The target is a gene transfer agent protein from Hyphomicrobiales.

Target sequence: MARDASIGPLSWADGKYTFRLGWGELALLQEATDCGPYFLLERLGGKHWRIGDISSTIRLALIGGGAEPAKALSLVEAYVESRPPMENVMLAYAIVSAGVQGAPDEPLKKPRARRRAKSSTVSQTESGASA

Starting binder sequence: NLKEDQLEIIRYLILILKKLFKKALKLAKKFKKKKFDDVYKKVKKKFKKFKDFILYFMPFNGFSEEEIKEFEKEFKEVDDKLDKEYEKIKKESQ

Predicted structure:
């Protein structure tokens, strides 16, 4: 069930979030990182990334996934910029990869395990309350 | 916790990479058989680099030795499926 570049909802930081780089977000990311999105993907995977590559990707993808800009900025400050960059490189790579190359065609869950994941909607409710 | 968050991210990365490799193999199907084999070798090399990338970051994200071995097993399953897809497409091409 692929969507046009969306990743999530997935557990991150203090809740569950959707990350999406649409064309508008990709254009802003290109400006913020001073490189094309595919080159950014190569940087992230090649371990010569800049810290701004990580933070801008996550911030803009949160916005593209539906977060309010002020909330996205707050999340990045609290969970990206105040923590070791290594904790969020894999997330940034996944976000740009999906934005450039398309989201996966198949879901993460297994049928049996997903019965318990029905309550993940409740977790989303709690993380959304701060808006 | 942090490990559960990172496991979901790793699972997404595996799925994205799997999609990418399938697309690359389908595109290579348009080439002659010889170029198809060359593309496959490049795809496998990139898949190994991706595995090494994940393995490098996993200890920094709180994964135990046992969890890393489980990832390697899951990665091997995906790698085996890529080999099967390669053989399938190879049989379908001239």

All structures and effects described here were predicted by a model, and no binding was measured.

Trial 1 changed F to Y at position 57, in the second helix of a starting binder that had no reliable docking position. Computed binding went up sharply, and this became the best design so far. Y57 lay against target M86, V89 and M90 and hydrogen-bonded to W49. The added hydroxyl probably fixed the ring in place on this hydrophobic patch.

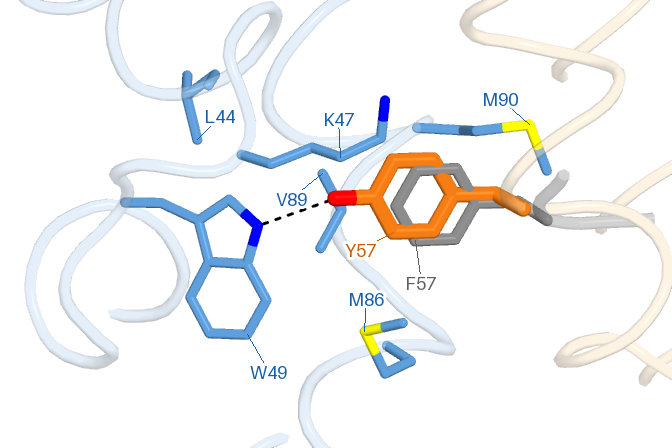
F to Y at position 57 near target W49, M86, V89 and M90, with the old side chain gray, the new orange and target residues blue. Each close-up shows one of several predicted models, with close polar atoms joined by dashes; only those that persist from model to model count as bonds in the text.

Trial 2 changed L to Y at position 20, which touched target Q101, and F to W at 53, which rested on G45, V89, M90 and Y93. The score held level, and neither was kept. Y20 made no lasting contact, while W53 retained its predecessor's partners and hydrogen-bonded to the target backbone at L44 and G45. The site apparently had room for a larger ring.

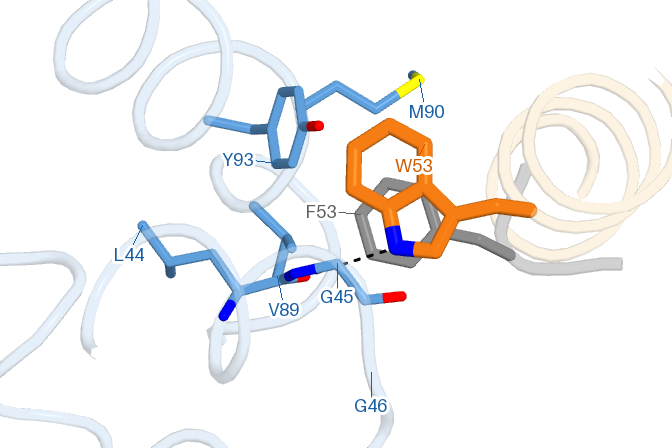
F to W at position 53, with target L44, G45, V89, M90 and Y93.

Trial 3 changed E to P at position 8, Y to W at 12 and L to V at 20, all in the first helix. E8 had touched target L10 and hydrogen-bonded to the S11 backbone, Y12 had met I7 and L10, and L20 had met Q101. Computed binding was essentially unchanged, so the set was dropped. P8 and V20 only grazed the target, while W12 reached A103, P104 and L108, perhaps offsetting those losses.

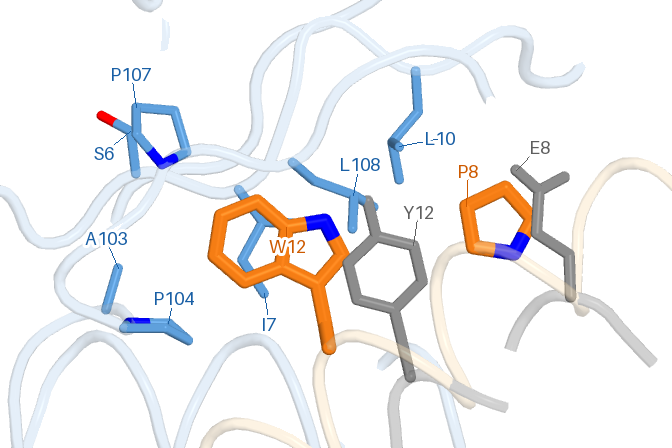
Y to W at position 12 and E to P at 8, with target I7, L10, P104 and L108.

Trial 4 changed D to M at position 5, F to L at 50 and N to R at 61, whose target partners had been S11, Y93, and E87 with M90, respectively. The variant tied in silico and was set aside. M5 lay on target L10 and W12, and R61 formed a salt bridge with E87, but weaker contact with Y93 and other losses may have cancelled any benefit.

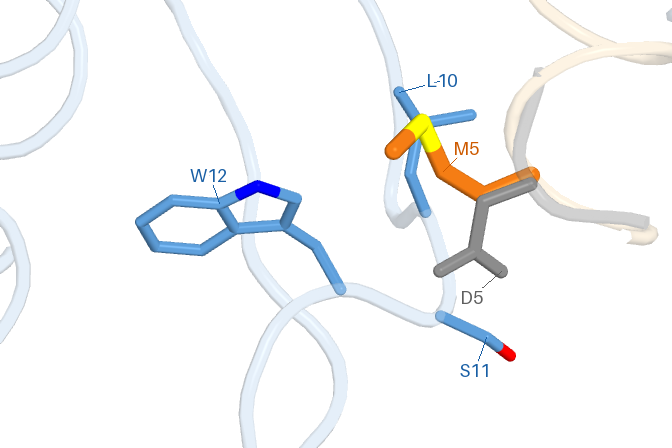
D to M at position 5 beside target L10, S11 and W12, with the old binder overlaid on the new pose.

Trial 5 changed Q to L at position 6, which hydrogen-bonded to the target's E87 backbone, and N to F at 61, which touched E87 and M90. The pair underperformed badly in silico and was discarded. L6 met M90 and F61 met E87 in a shifted pose. Replacing polar groups with hydrophobic ones beside an acidic residue may have been costly.

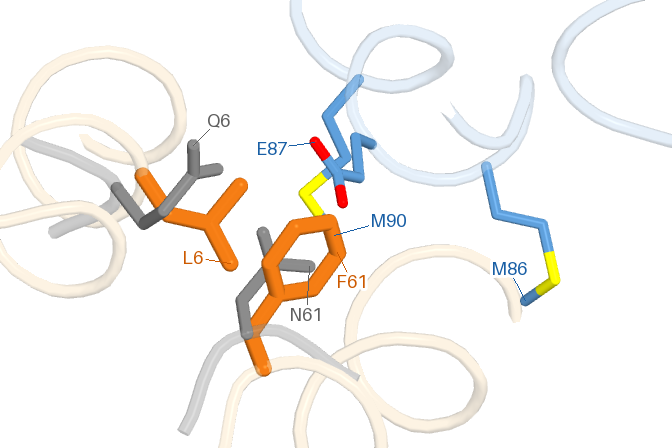
N to F at position 61 and Q to L at 6 near target M86, E87 and M90, with the old binder overlaid on the new pose.

Trial 6 changed F to V at position 60, which rested on target M86. This was computed to be neutral and was not retained. Valine still reached M86, suggesting that a ring was unnecessary there.

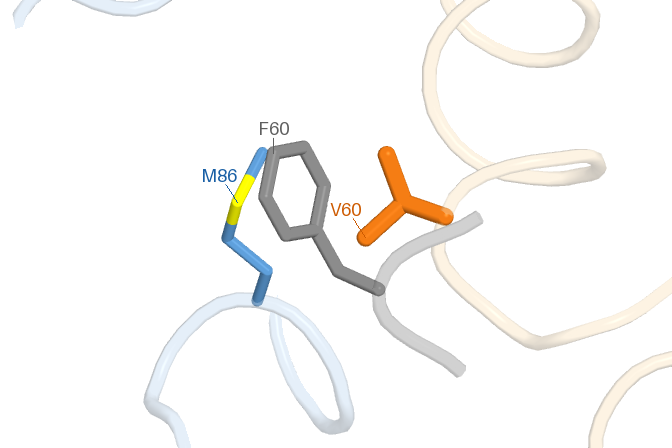
F to V at position 60 beside target M86.

Trial 7 changed E to D at position 4, which had no stable contact, and L to Y at 20, which touched target Q101. The result was superior by the score and became the best design so far. Neither new residue held a contact, although the pose moved and binder Y12 gained target P104. The contacts offer no clear explanation.

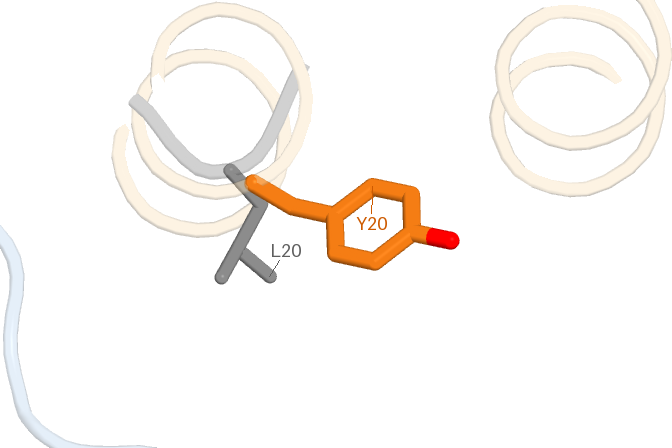
L to Y at position 20, with the old binder overlaid on the new pose and no target residue near enough to draw.

Trial 8 changed Q to L at position 6, R to Y at 11 and Y to F at 56. Q6 had engaged the target's E87 backbone and M90, R11 had brushed L108, and Y56 had lain on K47 and M86. Computed binding stayed about level, and none was kept. L6 found target L91, Y11 found P111, and F56 held the same partners. Leucine at 6 could thus be tolerated, casting suspicion on F61 in trial 5.

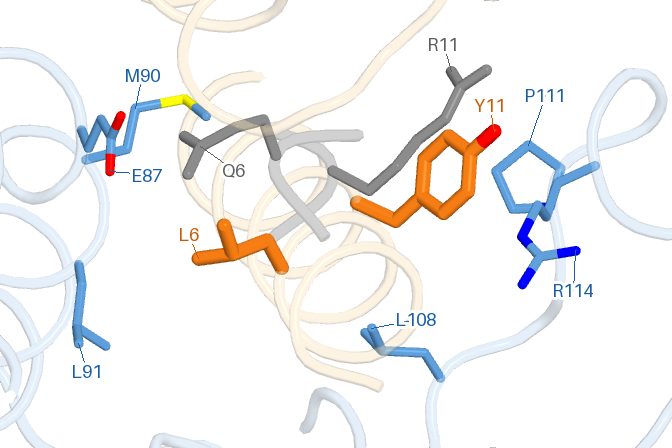
R to Y at position 11 and Q to L at 6, with target E87, M90, L91, L108 and P111.

Trial 9 changed L to I at position 13, which sat against target M90, Y93 and A94. Computed binding went down, and leucine stayed. I13 lost M90 as the pose shifted. Isoleucine branches closer to the backbone, which probably suited this helical surface less well.

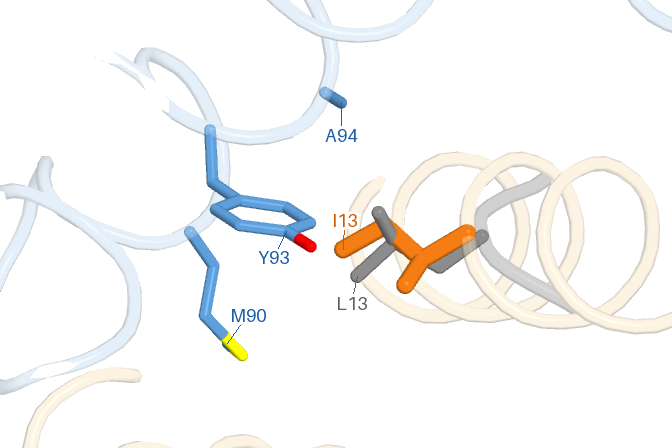
L to I at position 13, with target M90, Y93 and A94.

Trial 10 changed N to S at position 1, K to D at 23 and F to V at 50. Only F50 had a steady partner, target Y93. The variant outperformed the best design so far in silico and replaced it. Binder Y12 gained a hydrogen bond to the target's G8 backbone, yet V50 scarcely reached Y93 and D23 sat near the like-charged target D105. The source of the gain remained unclear.

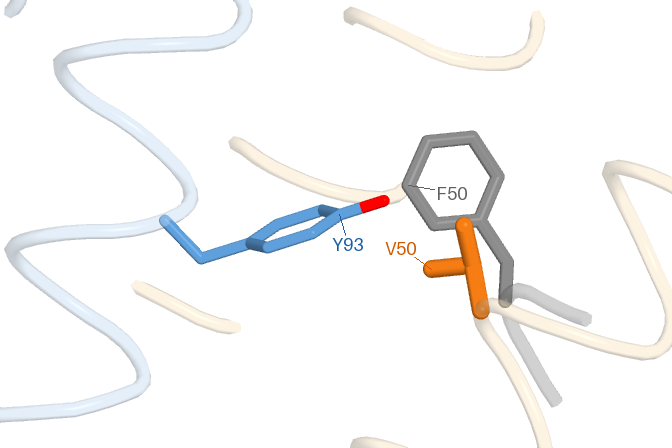
F to V at position 50 beside target Y93.

Trial 11 changed I to P at position 9, L to S at 15 and F to L at 53. I9 had covered target M90 and L91; L15 had covered P104, E106 and L108; and F53 had covered G45, V89, M90 and Y93. The set was computed to be strongly unfavorable and was dropped. P9 lost M90, S15 lost all its partners, and L53 lost V89 and M90. Reduced hydrophobic burial and a proline within the helix could both have contributed.

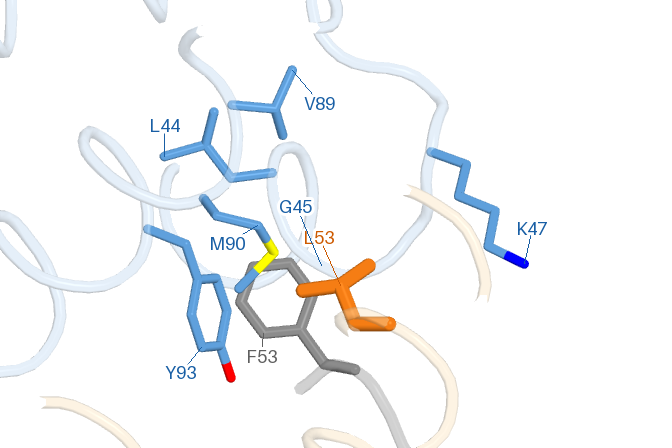
F to L at position 53, with target G45, V89, M90 and Y93.

Trial 12 changed Y to F at position 57, which hydrogen-bonded to target W49 and lay on M86, V89 and M90. Computed binding fell steeply, so tyrosine remained. F57 kept the hydrophobic contacts but could not bond to W49, pointing to the hydroxyl as the decisive group.

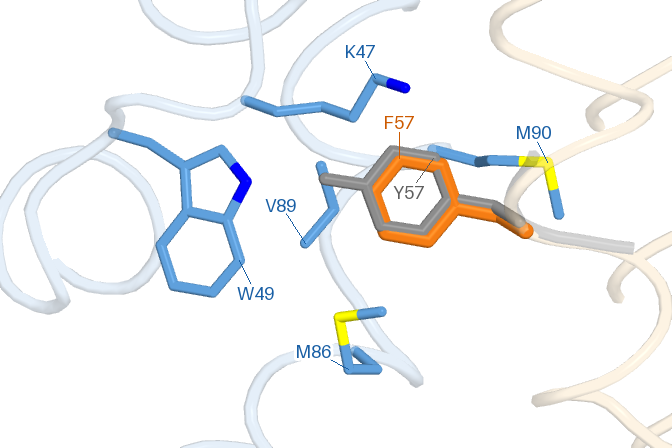
Y to F at position 57, with target W49, M86, V89 and M90.

Trial 13 changed K to R at position 19 and I to N at 54. K19 had run along target G102, A103 and P104 to a salt bridge with D105, and I54 had touched M90. Far inferior by the score, the pair was rejected. R19 bonded to the A103 backbone but lacked the salt bridge and approached the positive target R3, while polar N54 hardly met M90. Either could explain the decline.

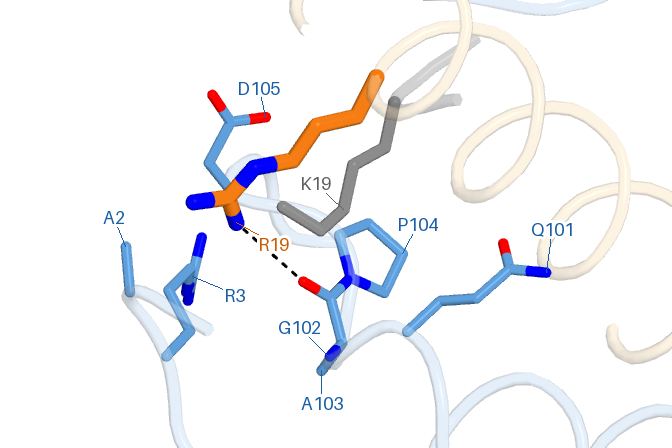
K to R at position 19, with target R3, A103, P104 and D105.

Trial 14 changed R to Y at position 11, which touched target P111, and F to E at 60, which touched M86. There was no appreciable difference in silico, and neither was adopted. Y11 only skimmed L108, and E60 still met M86. Both positions appeared permissive.

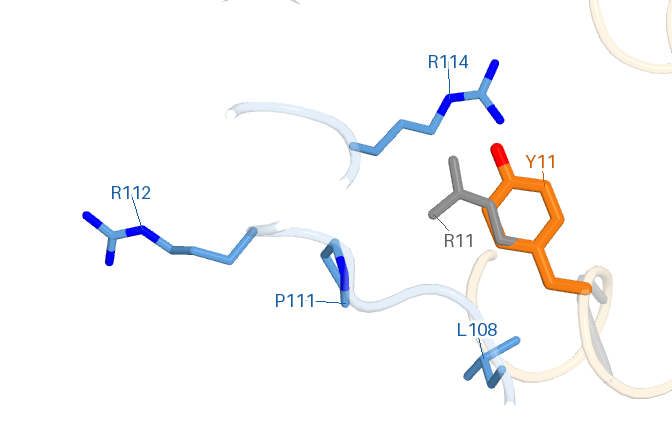
R to Y at position 11, with target L108, P111, R112 and R114.

Trial 15 changed K to A at position 46, which grazed target L41, Y93 and Q101, and Y to M at 57, the partner of W49, M86, V89 and M90. The variant underperformed by a wide margin in silico and was discarded. A46 made no stable contact, and M57 preserved the packing without the bond to W49. As in trial 12, that missing bond was the likely cause.

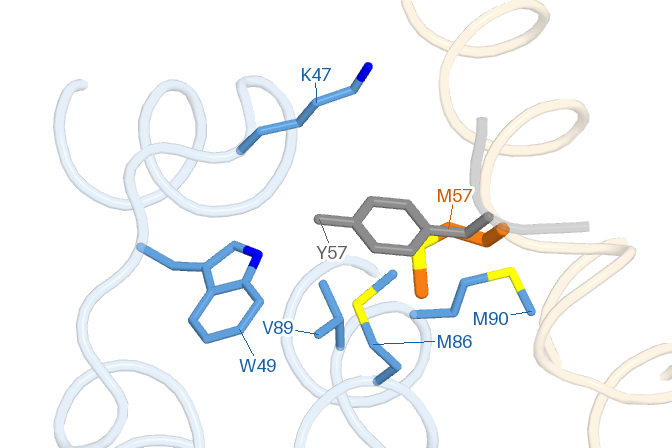
Y to M at position 57, with target W49, M86, V89 and M90.

Trial 16 changed K to G at position 19, which lay along the target loop from G102 to D105, and K to Y at 46, which made only glancing contacts. The pair was computed to be unfavorable and was not kept. Y46 hydrogen-bonded to target Q101, but G19 let go of the loop. Losing the salt bridge, along with glycine's poor helix propensity, probably outweighed the new bond.

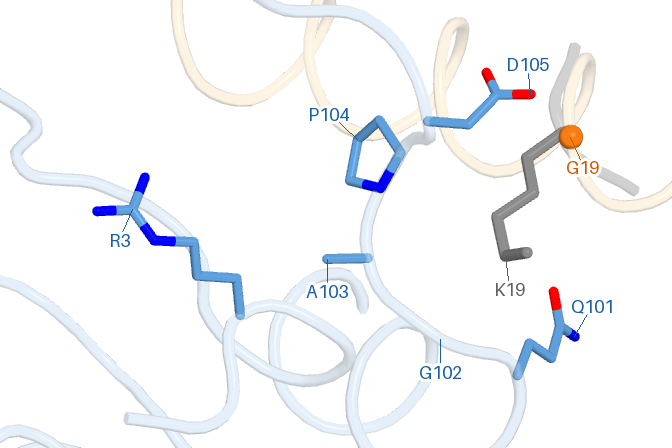
K to G at position 19, with target G102, A103, P104 and D105.

Trial 17 changed L to M at position 2 and D to S at 5, which touched target E87 and S11, respectively. The score barely moved, and both were left out. M2 still met E87 and S5 hydrogen-bonded to the S11 backbone, apparently an even exchange.

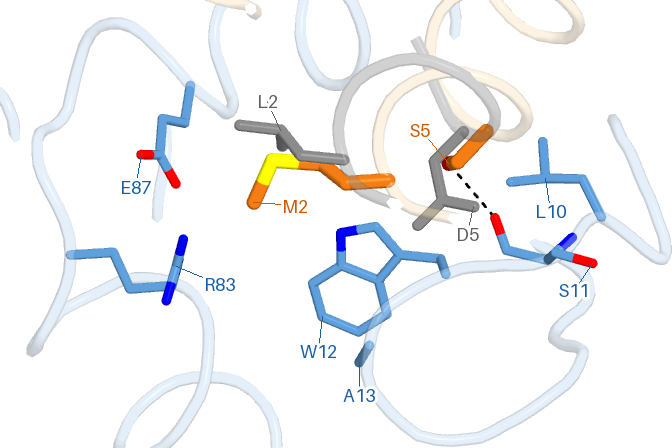
D to S at position 5 and L to M at 2, with target S11, W12 and E87.

The best design overall came from trial 10 and also carried the changes from trials 1 and 7. It far outperformed the start in silico, with a confidently predicted interface.

Final binder sequence: SLKDDQLEIIRYLILILKKYFKDALKLAKKFKKKKFDDVYKKVKKKFKKVKDFILYYMPFNGFSEEEIKEFEKEFKEVDDKLDKEYEKIKKESQ

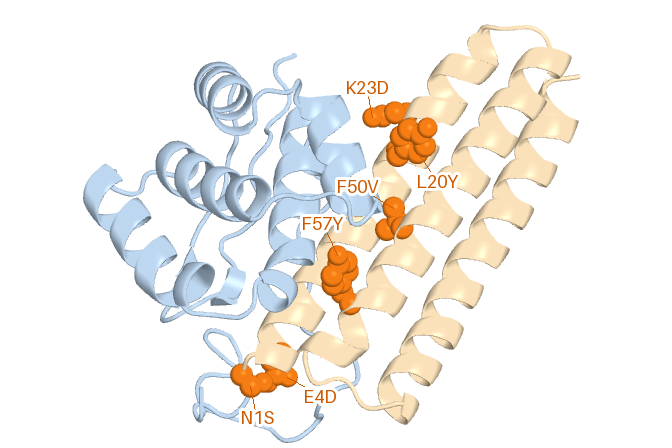
The final complex, with the target pale blue, the binder pale orange and side chains that differ from the start as orange spheres.

The predictions favor, above all, tyrosine at binder position 57, with its ring on target M86, V89 and M90 and its hydroxyl at W49. They also favor hydrophobic cover of the target helix around M90, Y93 and A94: leucine at 13 and, on evidence from combined changes, isoleucine at 9 and 54 and an aromatic ring at 53. Along the target's loops, the preferred design placed tyrosine at 12 and leucine at 15 against P104 and L108, and lysine at 19 beside D105. Binder positions 2, 5, 11 and 60 accepted alternatives.

The predictions argue most clearly against removing the hydroxyl at 57 or putting isoleucine at 13. Less certainly, they disfavor shrinking or making polar the residues that cover M90 and P104, replacing the lysine at 19, and placing phenylalanine at 61, where polar side chains fared better.